Student: The target is a GP-PDE domain-containing protein from the Terrabacteria group: MHREATIVLAIAHRGASAYAPENTRAAFDLAIDMGSSLIETDVQLTRDGELVLIHDDLVDRTSDGSGPVADHTLSDLRRLDFGGWFAPEREHQSIVTLTEFWSDYLPRIPACLEIKDPLATEALLRFLGANAYSGDHLQVTSFSWTAVVQARAALATAVGFLSQTFNEDLIDRCARCGFDQVCPPVHLLDAELVDLAHRRGLTVRAWGVRKRSDIDRLFETGADGATTNWPDWIIERSVTH

The starting minibinder is: RFRFLDDDDDDDEEYEEMYRPARYLVRRYKSHGMSLEEIFENVQYQFAEDFFDFFIEFGDRPEIVREMVEYFFYE

Tutor: All the structures and binding effects we discuss are computed predictions, not measurements.

Student: The binder's Tyr24 rests against the target's Asp57, Leu58 and Pro68, and its Tyr45 against Phe143 and Ser144. Is the interaction likely to be reinforced by Tyr24 to Ser with Tyr45 to Asn?

Tutor: Yes, likely reinforced, and this becomes the baseline we build on. Ser24 hydrogen-bonds to target Asp57, while Asn45 stays against target Phe143. Removing the ring at 24 may make room for binder Arg28, which gains a salt bridge to Asp57.

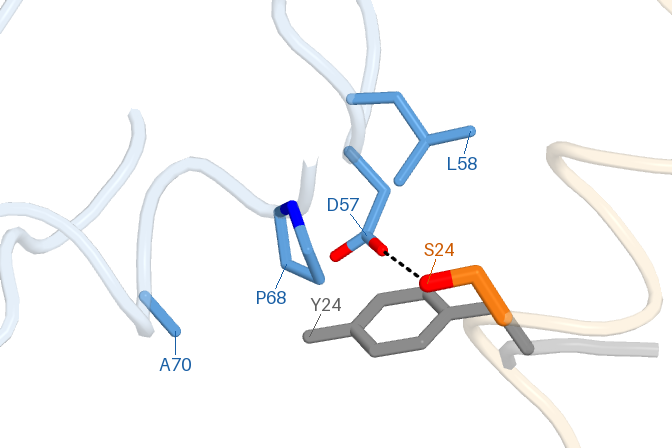
Tyr24 to Ser, with the old side chain gray, the new one orange, and target Asp57, Leu58, Pro68 and Ala70 blue. The close-ups each come from a single predicted structure, whose polar contacts are dashed; the text follows the consensus of the predictions, so the two can differ.

Student: Are Asn42 to Asp, Asn45 to Gln and Glu49 to Ser an upgrade? The asparagines touch target Pro118 and Phe143, while Glu49 pairs with target Arg14 and meets Trp207.

Tutor: No, they are a large predicted downgrade. No reliable binding arrangement emerges, so there are no new contacts to interpret. Losing the glutamate's charge and reach may contribute.

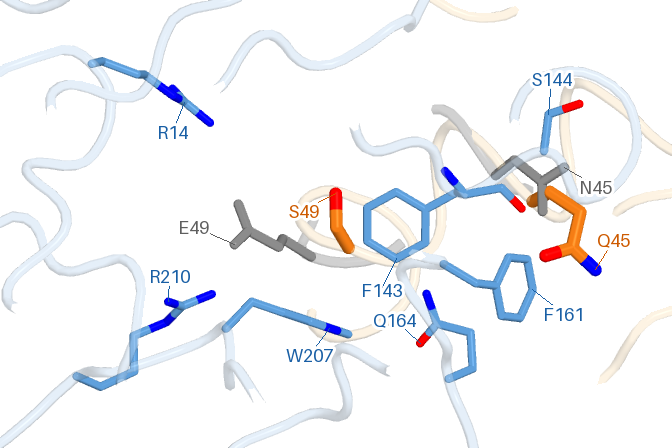
Glu49 to Ser and Asn45 to Gln, near target Arg14, Phe143, Gln164 and Trp207.

Student: Does a design with Tyr29 to Leu, Asn42 to Glu and Asp50 to Val gain or lose affinity? Tyr29 hydrogen-bonds to target Asp117 and covers Pro118 and Leu119. Asn42 touches Pro118, and Asp50 grazes target His55.

Tutor: It likely loses affinity. Glu42 still meets Pro118, Val50 has no lasting partner, and Leu29 keeps only Leu119. Leucine cannot supply tyrosine's hydrogen bond, a plausible cost.

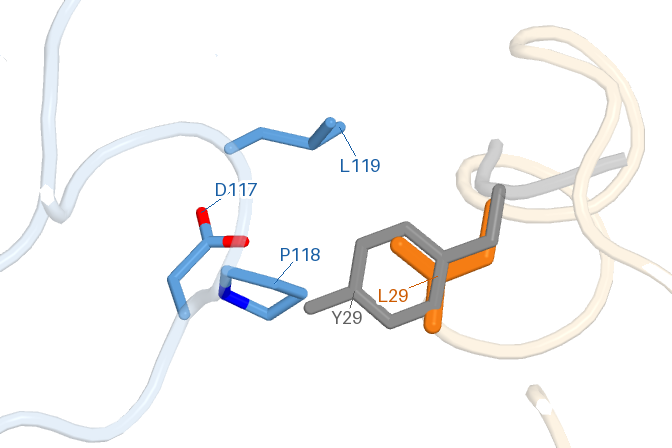
Tyr29 to Leu, beside target Asp117, Pro118 and Leu119.

Student: What is the expected outcome of Arg20 to Lys, Gln44 to Asn and Phe52 to Leu? Arg20 touches target Leu58, Gln44 brushes target Gln164, and Phe52 lies against target His187.

Tutor: Probably improved binding, and all three enter the baseline. Lys20 adds a salt bridge to target Asp60, Asn44 changes little, and Leu52 settles against target Trp207, Gly208 and Arg210. Binder Asn45 and Arg61 also gain hydrogen bonds to Gln164. The smaller leucine may seat this side better, though its effect is not isolated.

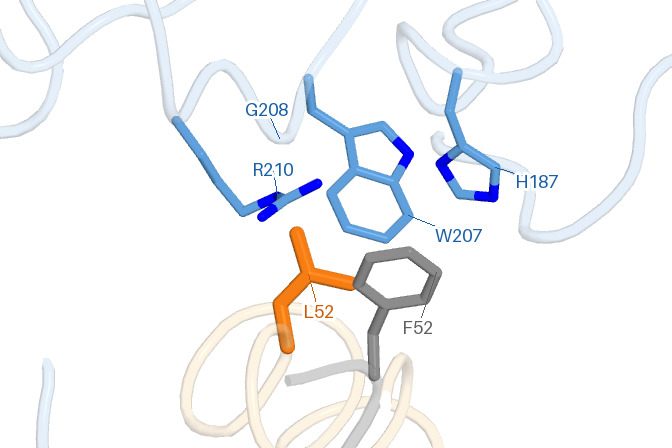
Phe52 to Leu, with target His187, Trp207, Gly208 and Arg210.

Student: Are Leu25 to Glu, Gln46 to Arg and Ala48 to Ser likely to reinforce the interaction? Leu25 touches target Asp57, Gln46 hydrogen-bonds to the backbone of target Lys116, and Ala48 meets target Phe143.

Tutor: No, it is likely undermined severely. Ser48 bonds to target Gln164, but Arg46 merely grazes target His55, and binder Tyr29 loses its hydrogen bond. Arginine may fit poorly beside Lys116, and Glu25 puts an acid against Asp57, which probably repels it.

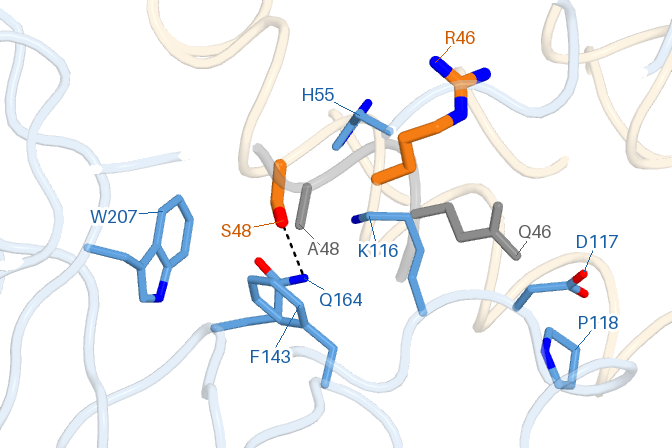
Ala48 to Ser and Gln46 to Arg, near target His55, Lys116, Phe143 and Gln164.

Student: Are Pro21 to Arg, Ser31 to Ala and Ala48 to Thr an upgrade? Pro21 skims target Leu58, Ser31 has no regular partner, and Ala48 sits on target Phe143.

Tutor: No, they are a predicted sideways move, so the baseline stays. Arg21 pairs with target Asp56 and Asp57, and Thr48 hydrogen-bonds to target Gln164. However, binder Arg28 loses Asp57 and binder Glu17 comes near the like-charged Asp56, perhaps cancelling the gains.

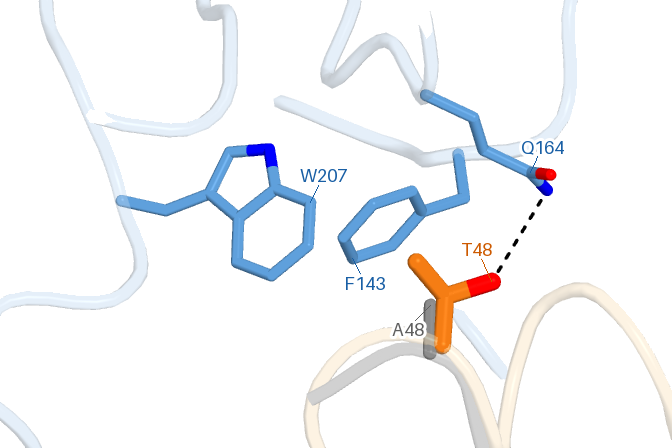
Ala48 to Thr, with target Phe143, Gln164 and Trp207.

Student: Assess whether His32 to Tyr, Gln46 to Glu and Ala48 to His gain or lose affinity. The old residues contact target Leu119, Lys116 and Phe143, respectively.

Tutor: The design likely loses a great deal, and it cannot be placed reliably on the target. Glutamate lacks glutamine's ability to donate a hydrogen bond to the backbone, and histidine may crowd position 48, but both explanations are conjecture.

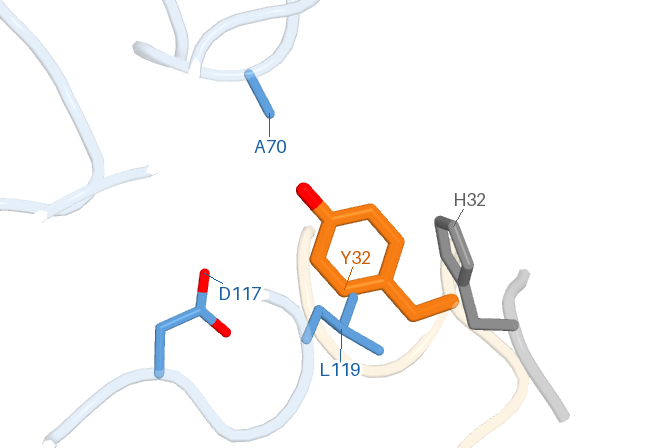
His32 to Tyr, overlaid on the earlier design's pose, near target Ala70, Asp117 and Leu119.

Student: What should I expect from Gln46 to Leu, Asp50 to Ala and Leu52 to Arg? Gln46 and Asp50 hydrogen-bond to target Lys116 and His55, and Leu52 lies on target Trp207, Gly208 and Arg210.

Tutor: Probably greatly diminished binding. Leu46 touches Lys116 without the hydrogen bond, while Ala50 and Arg52 make no lasting contact. Polar links disappear, and a positive side chain probably suits the surroundings of Arg210 poorly.

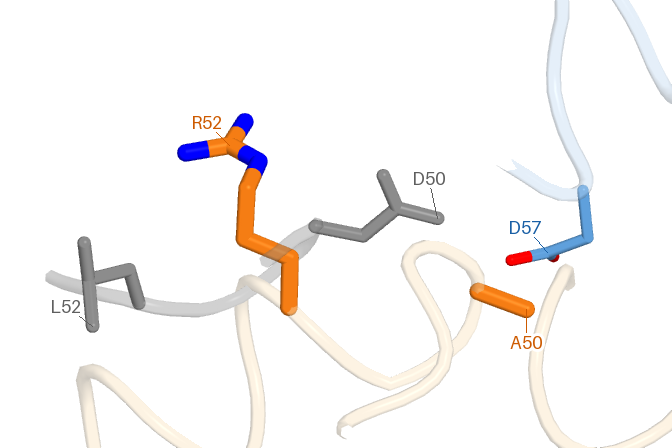
Leu52 to Arg and Asp50 to Ala, with the old binder overlaid on the new pose and target Asp57 drawn.

Student: Is the interaction likely to be reinforced by Gln46 to Leu, Asp50 to Trp and Asp53 to Gln? The first two bond to target Lys116 and His55, and Asp53 pairs with target Arg210.

Tutor: No, likely undermined by a wide margin. Leu46 and Trp50 only brush the target, and Gln53 trades the salt bridge for a backbone hydrogen bond. Hydrophobic bulk seems a poor substitute for these polar contacts.

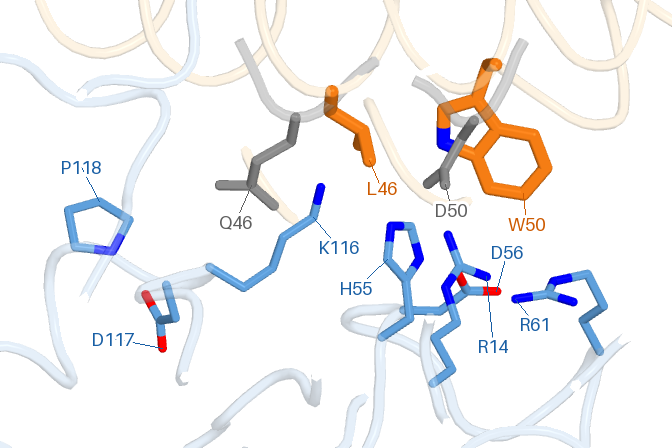
Gln46 to Leu and Asp50 to Trp, near target His55, Asp56, Arg61 and Lys116.

Student: Are Arg28 to Tyr, Tyr29 to Trp and Met34 to Ile an upgrade? Arg28 forms salt bridges with target Asp57 and Asp117, Tyr29 bonds to Asp117, and Met34 touches target Pro118.

Tutor: No, they are a steep predicted downgrade. Tyr28 and Trp29 both hydrogen-bond to Asp117, and Ile34 meets target Leu119, but the salt bridges vanish. Binder Gln46 also loses its backbone bond, suggesting that the bulky rings shift how the neighboring helix sits.

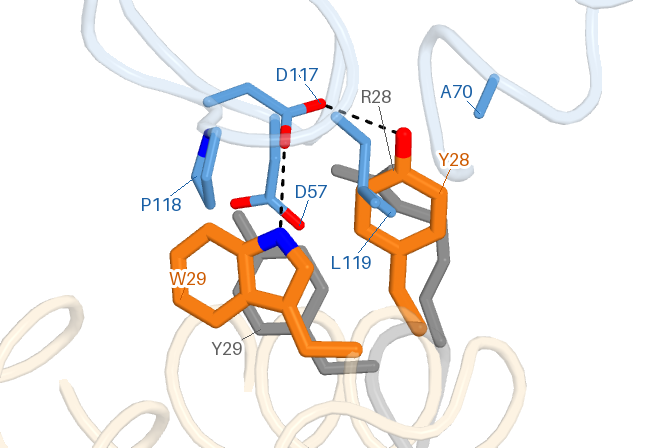
Arg28 to Tyr and Tyr29 to Trp, with target Asp57, Asp117, Pro118 and Leu119.

Student: Do Glu17 to Tyr, Pro21 to Arg and Arg61 to Gln gain or lose affinity? Glu17 has no stable contact, Pro21 grazes target Leu58, and binder Arg61 hydrogen-bonds to target Gln164.

Tutor: The design likely gains affinity and becomes the baseline. Tyr17 hydrogen-bonds to target Asp56 and leans on the target's own Arg61. Arg21 pairs with target Asp56 and Asp57, while binder Ser24 and Arg28 give up their bonds to Asp57. Gln61 keeps the Gln164 bond. The earlier design with Arg21 shows no net gain, so removing the nearby acid at 17 may let it pay off, although other replacements differ too.

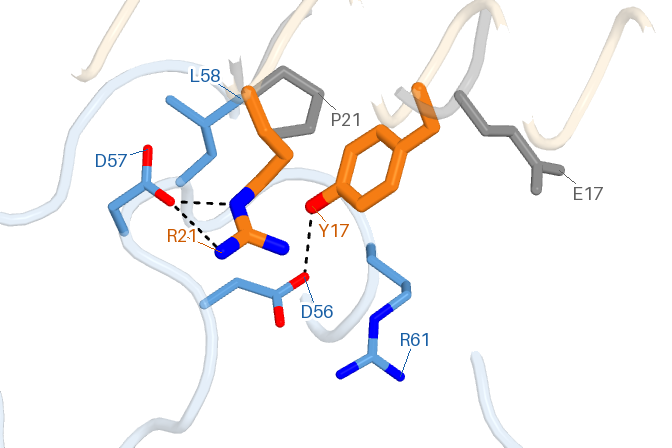
Pro21 to Arg and Glu17 to Tyr, beside target Asp56, Asp57, Leu58 and Arg61.

Student: What is the expected outcome of Asp7 to Leu, Ala48 to Thr and Ile56 to Met? Asp7, in a loop, has no steady partner, Ala48 touches target Phe143 and Gln164, and Ile56 skims target His187.

Tutor: Probably unchanged binding, so none is kept. Leu7 stays unengaged, Thr48 bonds to Gln164, and Met56 reaches target His187 and Arg210. Binder Gln61 loses its Gln164 bond, so threonine may simply exchange one link for another.

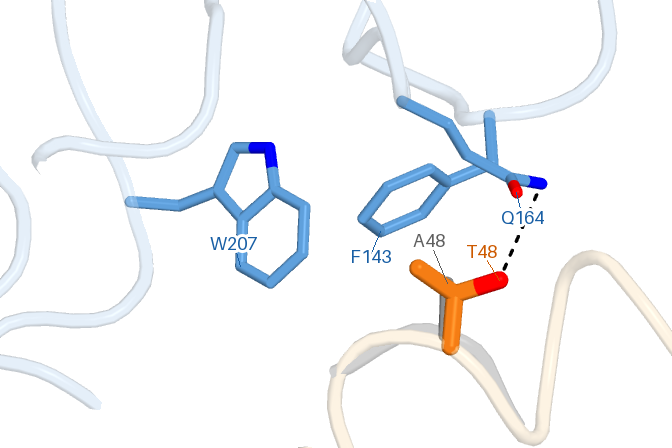
Ala48 to Thr, beside target Phe143, Gln164 and Trp207.

Student: Are Arg28 to Val, His32 to Phe and Asp53 to Trp likely to reinforce the interaction? Arg28 pairs with target Asp117, His32 rests on target Leu119, and Asp53 pairs with target Arg210.

Tutor: No, they likely undermine it. Phe32 and Trp53 keep the same neighbors, but Val28 hardly reaches Leu119. Giving up the charge pairs at 28 and 53 is a plausible cause.

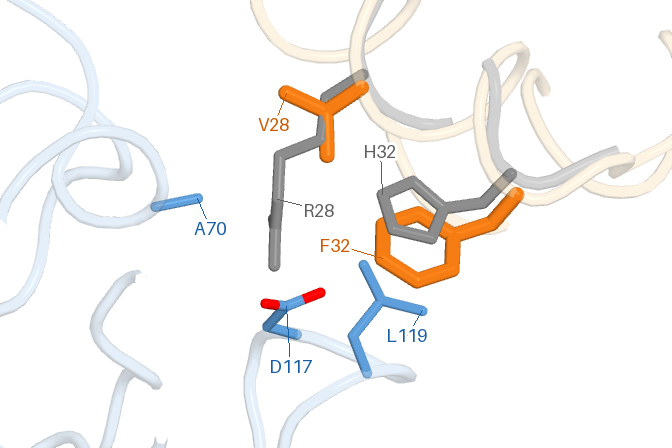
Arg28 to Val and His32 to Phe, near target Ala70, Asp117 and Leu119.

Student: Are Arg21 to Phe, Leu52 to Asn and Gln61 to Tyr an upgrade? Arg21 pairs with target Asp56 and Asp57, Leu52 covers target Trp207 and Gly208, and Gln61 bonds to target Gln164.

Tutor: No, they are a predicted downgrade. Phe21 touches Asp56 without complementing its charge, Asn52 leaves Trp207 to bond with Gln164, and Tyr61 only grazes Gln164. Lost salt bridges and lost nonpolar contact may both matter.

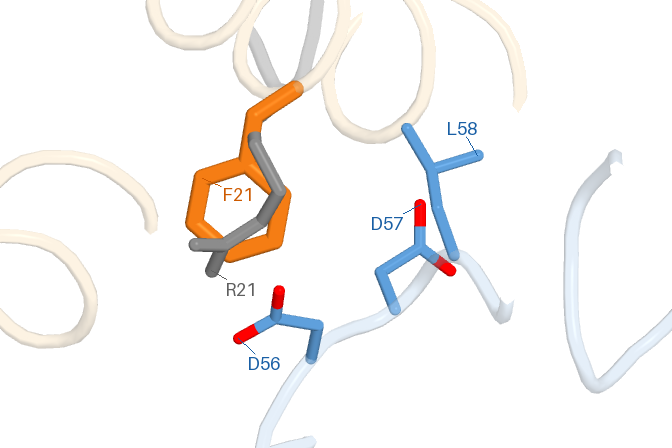
Arg21 to Phe, with target Asp56, Asp57 and Leu58.

Student: Assess whether Arg28 to Lys, Asn42 to Asp and Gln61 to Leu gain or lose affinity. Arg28 contacts target Ala70, Asp117 and Leu119, Asn42 touches target Pro118, and Gln61 bonds to target Gln164.

Tutor: They likely lose affinity. Lys28 retains the Asp117 salt bridge but misses Ala70, Asp42 stays on Pro118, and Leu61 disengages. Binder Gln46 also loses its backbone bond. Preserving the charge at 28 apparently cannot offset these scattered losses.

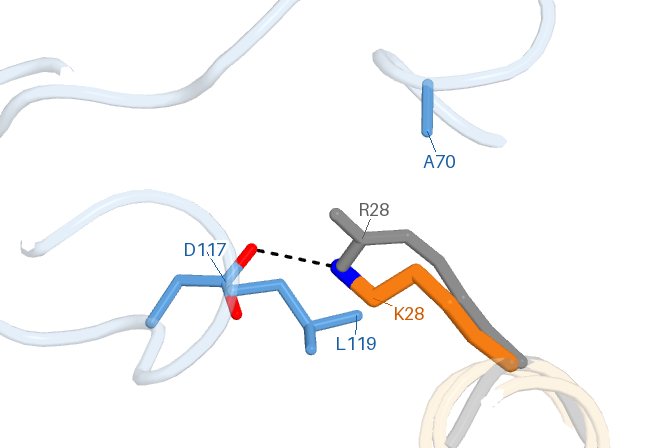
Arg28 to Lys, beside target Ala70, Asp117 and Leu119.

Student: What should I expect from Lys20 to Arg, Arg27 to Glu and Ile56 to Leu? Lys20 touches target Leu58 and pairs with Asp60, Arg27 has no lasting contact, and Ile56 brushes target His187.

Tutor: Probably unchanged binding, and the baseline stands. Arg20 only skims its partners, Glu27 remains free, and Leu56 sits more firmly on His187. A small loss and a small gain may balance.

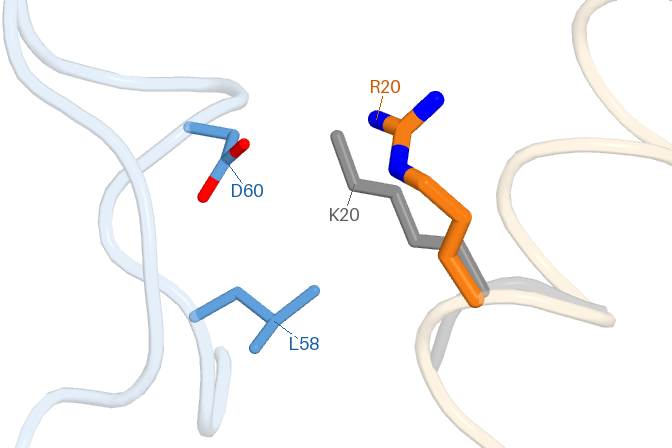
Lys20 to Arg, near target Leu58 and Asp60.

Student: Which design is best overall?

Tutor: The one carrying Glu17 to Tyr, Arg20 to Lys, Pro21 to Arg, Tyr24 to Ser, Gln44 to Asn, Tyr45 to Asn, Phe52 to Leu and Arg61 to Gln. It is predicted to bind far better than the start, with a confidently modelled interface: RFRFLDDDDDDDEEYEYMYKRARSLVRRYKSHGMSLEEIFENVNNQFAEDFLDFFIEFGDQPEIVREMVEYFFYE

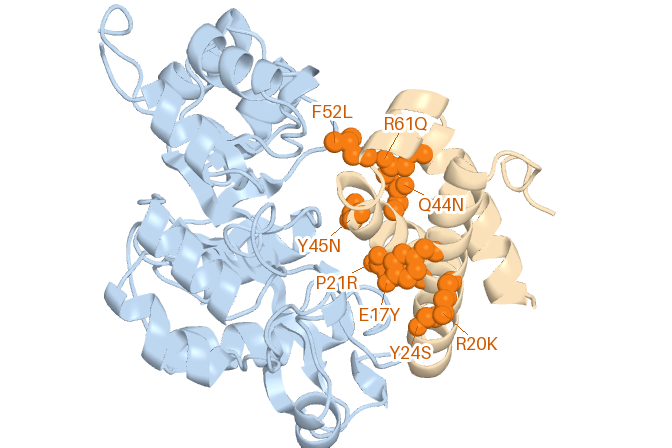
The final complex, with the target pale blue, the binder pale orange, and side chains that differ from the start as orange spheres.

Student: What does this target want from a binder?

Tutor: Along the binder's first helix, the predictions favor positive charges and hydrogen-bond donors facing the target's acids: Tyr17 and Arg21 at Asp56, Arg21 also at Asp57, Lys20 at Asp60, and Arg28 and Tyr29 at Asp117. Binder Tyr29, His32 and Met34 cover the target's nonpolar Pro118 and Leu119.

Further along, they favor amides at binder positions 45, 46 and 61, bonding to the backbones of target Phe143 and Lys116 and to Gln164. They also favor keeping acids at 49, 50 and 53, facing target His13, His55 and Arg210, and a compact hydrophobic residue at 52 against target Trp207.

They disfavor stripping those charges, swapping polar links for hydrophobic bulk, and adding acids on the first helix beside target Asp56 and Asp57. Every design that replaces Gln46 is predicted to bind far worse. Because the replacements come in groups, each single preference remains an inference.